Q: What chemical problem does this site on the Serratia DUF1330 domain-containing protein pose?

A: Its helices, strands and loops mix greasy side chains with charges of both signs. A binder must cover the former without stranding the latter away from water. Every structure and binding outcome here comes from a predictive model, not from measurement.

Q: The sequences, each numbered sequentially rather than by an antibody scheme, are these.

Target: MTAYVIFIREKTLDQSEMDIYAEKITSTLPNVPIQMLSAYSRLEVFEGETPEGVVLFSFPTLEDAKVWYYSEAYQSVVKHRHAGATYRGFVVEGVT

Starting nanobody: EVQLVESGGGLVQAGGSLRLSCVASGIKLSTTALAWYRQPPGNERDWVATIYLFSTNYADSVKGRFTVSRDNAKNTLYLQMNSLEPEDTATYYCWDPFRRIWGQGTLVTVSS

Structure prediction before any mutation:
């Protein structure tokens, strides 16, 4: 089943750290068909606080997403994202 | 200091094409999201398109007519506008959502 990773950027703390993260993240991606479904596009809030932006992308399976997130390659880079901004992040399995 | 400078606006007849440029300084375009917005006369700024990493997204009103691209060597974002219509008349802005910085805008006028 397709897995959807959602990162909600709540507040930027250090943009220079986010720049480092952005420069390095593509090299952490595995050789599977990943699809970027939305990235900092128009955002309309129905409820709750307005985030700074949202990234939504998909992996072929939930296991593929977890292997990537916990890989040494990504984990060495994610420290820059954690230093750079506050996020909420999770993966959900799709219906198909 | 980060700056975004748009250029390439002008007067064009309906059905025509125009390419806008946004030159960035103080950042690498490959590491940021950048967006095009437009403000029709007397209206709010409307989102047009965003490029981030390996993906582009477009507003429904411009899909199939507008194409966003970038040249990392020139640190420049482009908006190729085809099949222009009078309702595309607006000031077009480049936007960095990470730093919340606007360019100064470039005016596009589409005449019938």
């Amino acid at each position: 089943m397709t897995a959807y990773v959602i990162f909600i950027r709540e507040k930027t703390l250090d943009q220079s750290e986010m720049d480092i993260y952005a420069e390095k993240i593509t090299s952490t991606l595995p050789n599977v068909p990943i699809q970027m479904l939305s990235a900092y596009s128009r955002l309309e809030v129905f409820e709750g606080e307005t985030p700074e932006g949202v990234v939504l992308f998909s992996f072929p399976t939930l296991e593929d997403a977890k292997v990537w997130y916990y890989s040494e390659a990504y984990q060495s880079v994610v420290k820059h994202r954690h230093a750079g901004a506050t996020y909420r992040g999770f993966v959900v399995e799709g219906v198909t | 200091e980060v700056q975004l400078v748009e250029s390439g606006g002008g007067l064009v007849q309906a059905g025509g094409s125009l390419r806008l440029s946004c030159v960035a300084s103080g950042i690498k375009l490959s590491t940021t999201a950048l967006a095009w917005y437009r403000q029709p006369p007397g209206n709010e700024r409307d989102w047009v398109a965003t490029i981030y990493l390996f993906s582009t997204n477009y507003a429904d009103s411009v899909k199939g007519r507008f194409t966003v691209s970038r040249d990392n060597a020139k640190n420049t974002l482009y908006l190729q506008m085809n099949s222009l219509e009078p309702e595309d008349t607006a000031t077009y802005y480049c936007w960095d959502p990470f730093r919340r910085i606007w360019g100064q805008g470039t005016l596009v006028t589409v005449s019938s």

Is the L53Y, S55T mutant predicted to strengthen or weaken binding?

A: Predicted to weaken it. In the starting binder, CDR2 residues Leu53 and Ser55 rest on target Met36, and Ser55 hydrogen-bonds to its backbone. The bulkier pair may crowd this spot, but the mutant cannot be placed reliably.

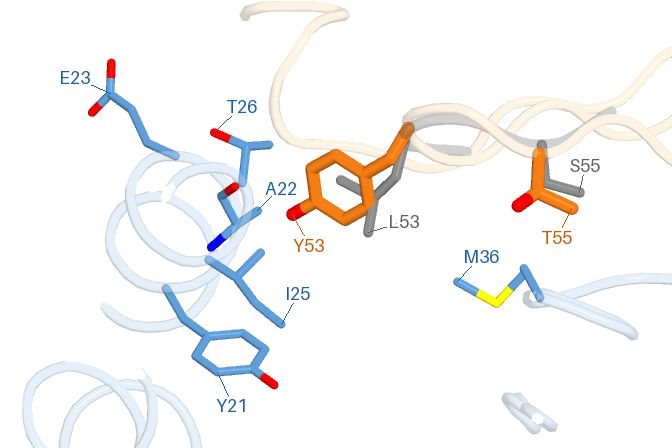
L53Y and S55T near target Ile25 and Met36, with old side chains gray, new ones orange and target residues blue. Throughout, dashed lines are the polar contacts of just the one model drawn; some don't hold up in repeat predictions, and the text doesn't count them.

Q: After N57H and F98L, how well does this binder bind?

A: Probably less well than before, with no dependable pose. Asn57 in CDR2 only grazes the target, while Phe98 in CDR3 lies against target Arg9 and Tyr40. Losing that ring is the likelier cause.

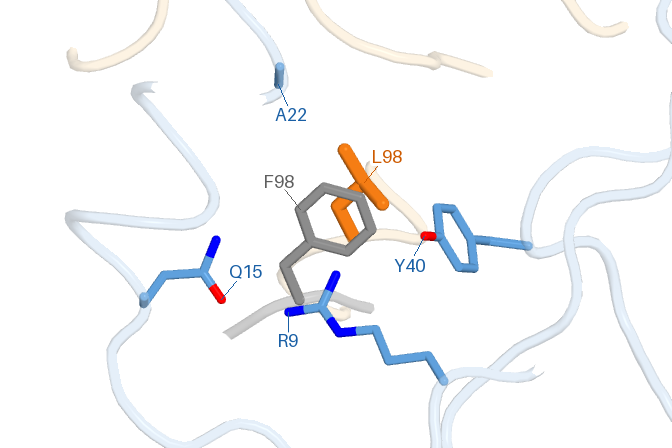
F98L beside target Arg9 and Tyr40.

Q: Suppose Y52N and F98I were introduced. What would happen to binding?

A: It would probably weaken. The binder gives up the Tyr52 ring, which covers target Met36 and Ala39, along with that of Phe98. The docking becomes uncertain, and neither loss can be singled out.

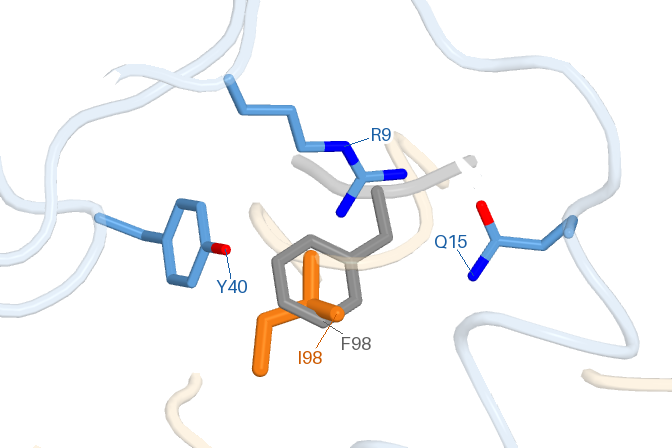
F98I beside target Arg9 and Tyr40.

Q: Are S55R and N57F predicted to strengthen or weaken binding?

A: Predicted to weaken it. Large side chains replace small polar ones, including the serine bonded to target Met36's backbone. Crowding is plausible, though no trustworthy structure shows it. The starting design remains the current lead.

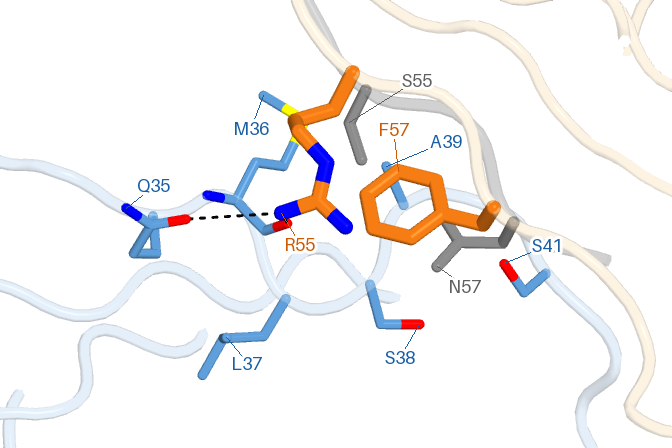
S55R and N57F along target Met36 to Ser41.

Q: After P97G, how well does it bind?

A: Probably better than before, so this becomes the current lead. Pro97 in CDR3 packs against target Tyr40, which glycine hardly reaches. However, binder Trp95 and framework Tyr37 gain hydrogen bonds to the backbone of target Tyr40 and Arg42, respectively, while Ser55 loses its bond. A more flexible loop may let the binder settle differently.

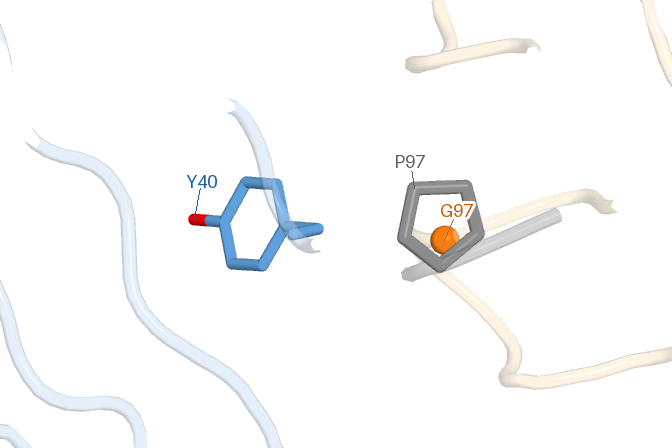
P97G near target Tyr40, with the old binder overlaid on the new pose.

Q: Suppose L53F were introduced. What then?

A: Probably little change in binding. Leu53 now sits on target Ile25, and phenylalanine reaches Met36 too. Binder Phe54 and Ser55 lose packing, perhaps cancelling the gain. Leucine stays.

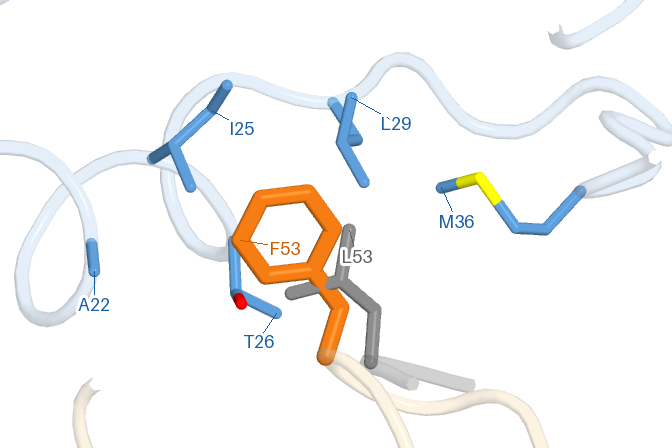
L53F beside target Ile25 and Met36.

Q: Are L53D and W95Q predicted to strengthen or weaken binding?

A: Neither; predicted binding stays about the same, and the pair is not kept. The binder shifts, losing Leu53's packing on target Ile25 and Trp95's bond to target Tyr40, while framework Trp47 meets target Arg42. The contacts don't explain why the losses cost so little.

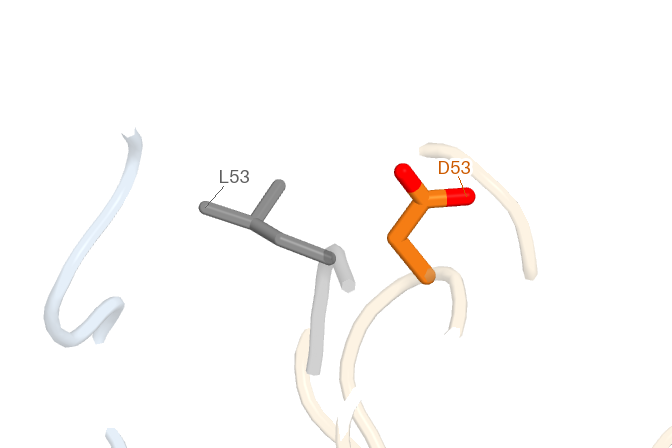
L53D, with the old binder overlaid on the new pose and no target residue near enough to draw.

Q: After T50Q, how well does it bind?

A: Probably about as well as before. Thr50 in CDR2 merely brushes the target, whereas glutamine hydrogen-bonds to target Ser41 and the Ala39 backbone. These bonds may only repay the cost of displacing water. Threonine stays.

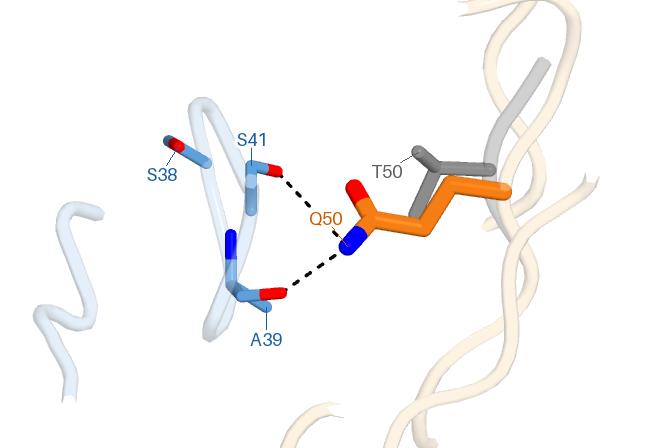
T50Q beside target Ala39 and Ser41.

Q: Suppose G97R and F98A were introduced?

A: Binding would probably weaken greatly, and no credible pose emerges. Alanine cannot match Phe98, which now spans target Met18, Ala22 and Tyr40, and arginine adds bulk and charge near target Arg9. Either could be responsible.

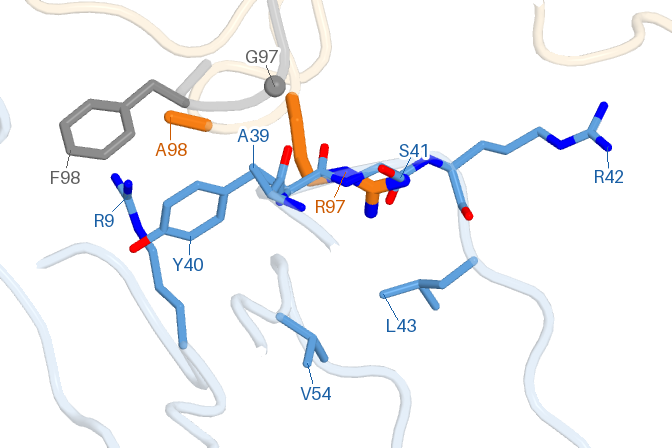
G97R and F98A near target Arg9 and Tyr40, with the mutant overlaid on the earlier pose.

Q: Are T32Y and Y52N predicted to strengthen or weaken binding?

A: Predicted to strengthen it, and both enter the current lead. Thr32 in CDR1 makes no lasting contact, but tyrosine covers target Ile25 and Met36, plausibly shielding them from water. Binder Asn52 keeps Met36 and releases Ala39. The pose moves, and binder Arg100 regains a salt bridge to target Glu52. The credit belongs to the pair.

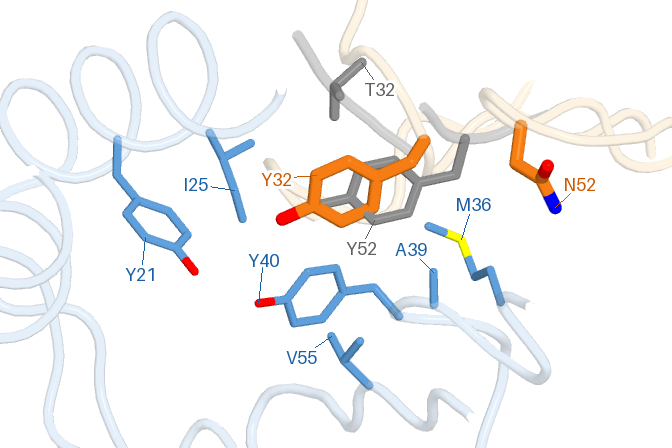
T32Y and Y52N among target Ile25, Met36 and Ala39.

Q: After L53M and F54G, how well does it bind?

A: Probably far better than before, and both are carried forward. Leu53 only skims target Thr26 and Leu29, whereas flexible Met53 packs on target Met36. Glycine gives up Phe54's contact with target Ile34. As the binder shifts, its Tyr32 leaves Met36, and its Asn52 hydrogen-bonds to target Ser41 and the Ala39 backbone. Together the substitutions may let CDR2 seat more closely.

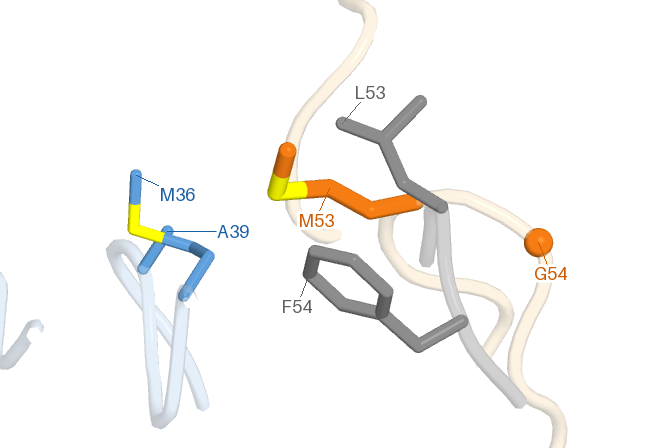
L53M and F54G near target Met36 and Ala39, with the old binder overlaid on the new pose.

Q: Suppose N52Y were introduced?

A: Binding would probably weaken, so asparagine stays. Tyrosine packs on target Met36 and Ala39, and binder Ala33 gains contacts, but Asn52's hydrogen bonds vanish and binder Met53 loses Met36. In this pose, a small amide seems to fit better than a ring.

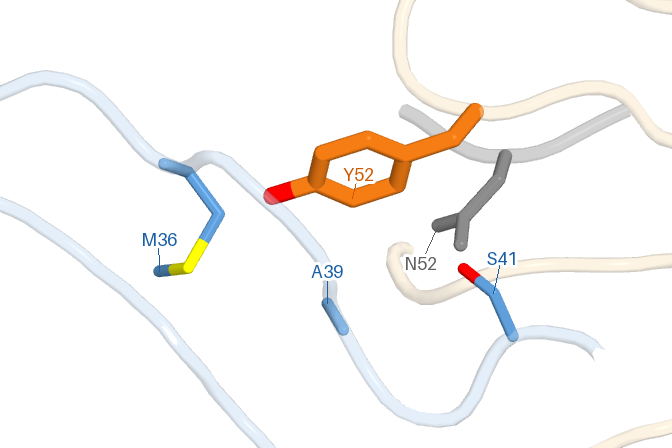
N52Y beside target Met36, Ala39 and Ser41.

Q: Is Y32P predicted to strengthen or weaken binding?

A: Predicted to weaken it sharply. Binder Tyr32 now lies on target Ala39 and Tyr40, and proline retains only Ala39. Binder Ala33 picks up Tyr40 but seems a poor replacement for an aromatic face. Proline may also strain CDR1.

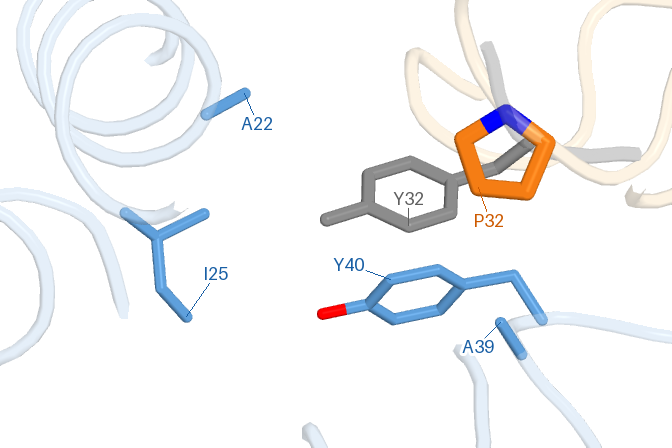
Y32P beside target Ala39 and Tyr40.

Q: After R100Q, how well does it bind?

A: Probably less well than before. Like Arg100, glutamine in this CDR3 position packs on target Glu52 and bonds to its backbone, but it cannot form the salt bridge. That points to the positive charge itself.

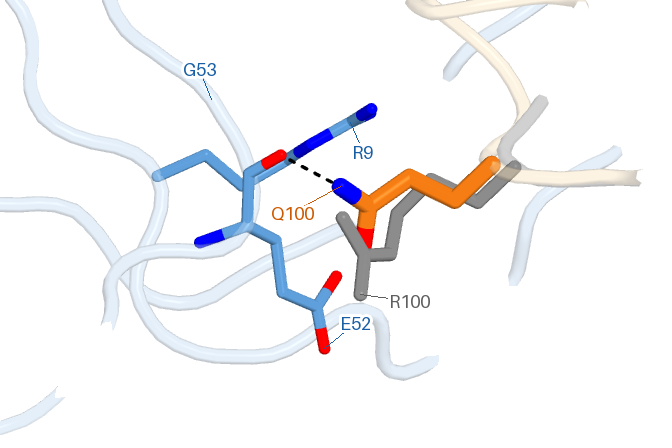
R100Q beside target Arg9 and Glu52.

Q: Suppose G97S were introduced?

A: Probably little change in binding. Where glycine makes scant contact, serine packs on target Tyr40 and bonds to its backbone, and binder Ile27 meets target Asp19. A small residue apparently fits, but the added contacts bring no clear benefit. Glycine stays.

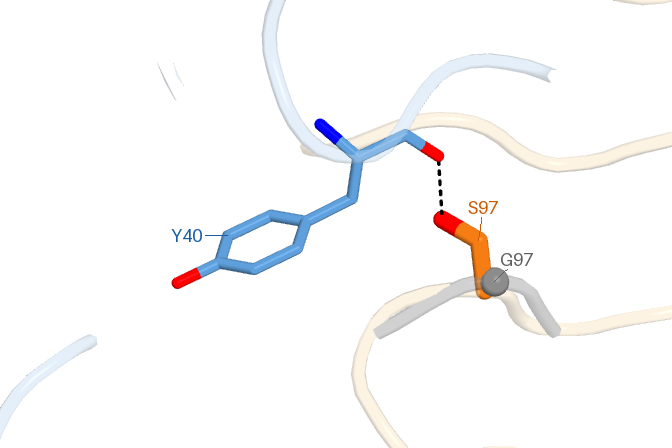
G97S beside target Tyr40.

Q: Are Y32T and N52A predicted to strengthen or weaken binding?

A: Predicted to weaken it greatly. Threonine loses the tyrosine's hold on target Ala39 and Tyr40, and alanine lacks the amide that bonds to target Ala39 and Ser41. Neighbouring anchors seem to go together.

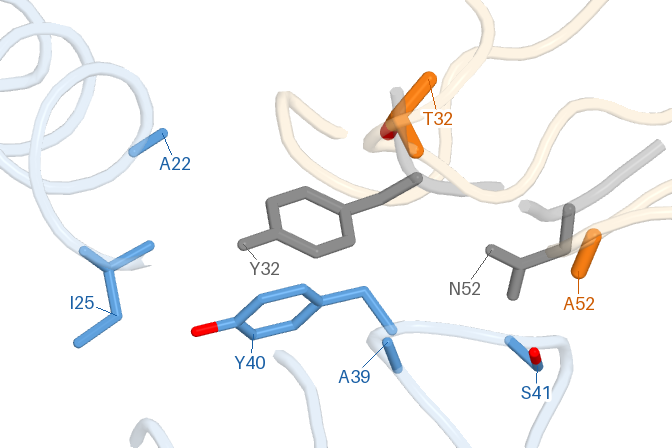
Y32T and N52A near target Ala39, Tyr40 and Ser41.

Q: After Y32E and R100E, how well does it bind?

A: Probably far less well than before, with its placement unresolved. One glutamate replaces the ring on target Ala39 and Tyr40, and the other would likely repel target Glu52 where arginine attracts it.

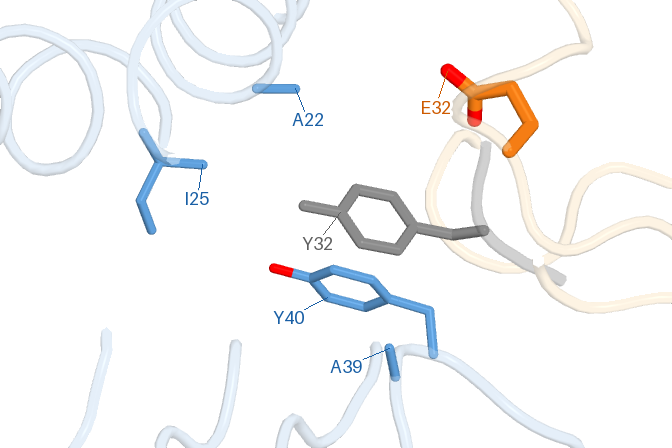
Y32E near target Ala39 and Tyr40, with the mutant overlaid on the earlier pose.

Q: Suppose Y32H and F98D were introduced?

A: Binding would probably weaken severely, and no reliable complex forms in the model. Histidine is smaller and more polar than tyrosine, while aspartate brings charge to where Phe98 covers target Met18, Ala22 and Tyr40. Both substitutions plausibly erode the nonpolar packing.

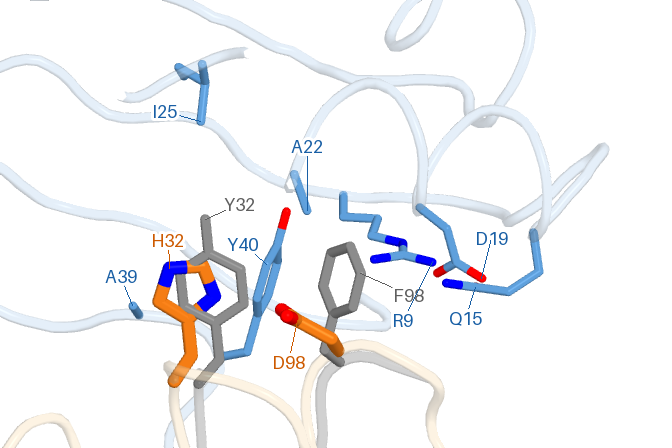
Y32H and F98D near target Ala22 and Tyr40.

Q: Which design comes out best?

A: The current lead, carrying T32Y, Y52N, L53M, F54G and P97G. It is predicted to bind far better than the start, with a confidently modelled interface.

Its sequence: EVQLVESGGGLVQAGGSLRLSCVASGIKLSTYALAWYRQPPGNERDWVATINMGSTNYADSVKGRFTVSRDNAKNTLYLQMNSLEPEDTATYYCWDGFRRIWGQGTLVTVSS

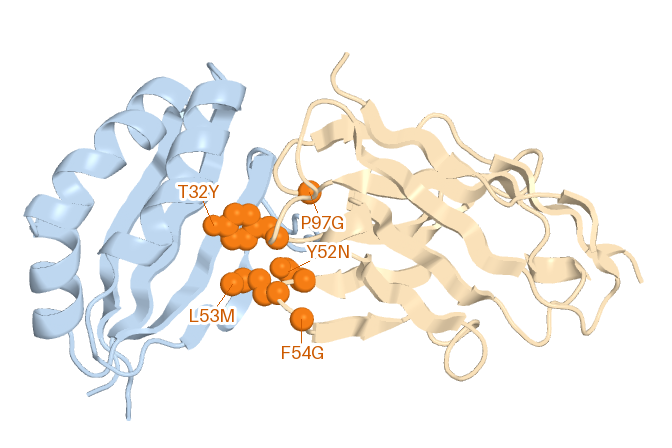
The final complex, with the target pale blue, the binder pale orange and side chains that differ from the start as orange spheres.

Q: What does this target want from a binder?

A: The predictions favor aromatic rings at binder positions 32 and 98 around target Tyr40, with Phe98 also covering target Met18 and Ala22, although position 98 is never changed alone. They favor a small amide at 52, bonding to target Ala39 and Ser41, and Met53 paired with Gly54 beside target Met36. Position 97 suits glycine or serine, and 100 needs a positive charge for target Glu52. Binder Arg99, paired with target Asp19, and Trp47, against target Arg42, complete the interface but go untested.

The predictions argue against stripping the rings at 32 and 98, restoring a ring at 52, or removing the charge at 100. An extra hydrogen bond alone promises no gain.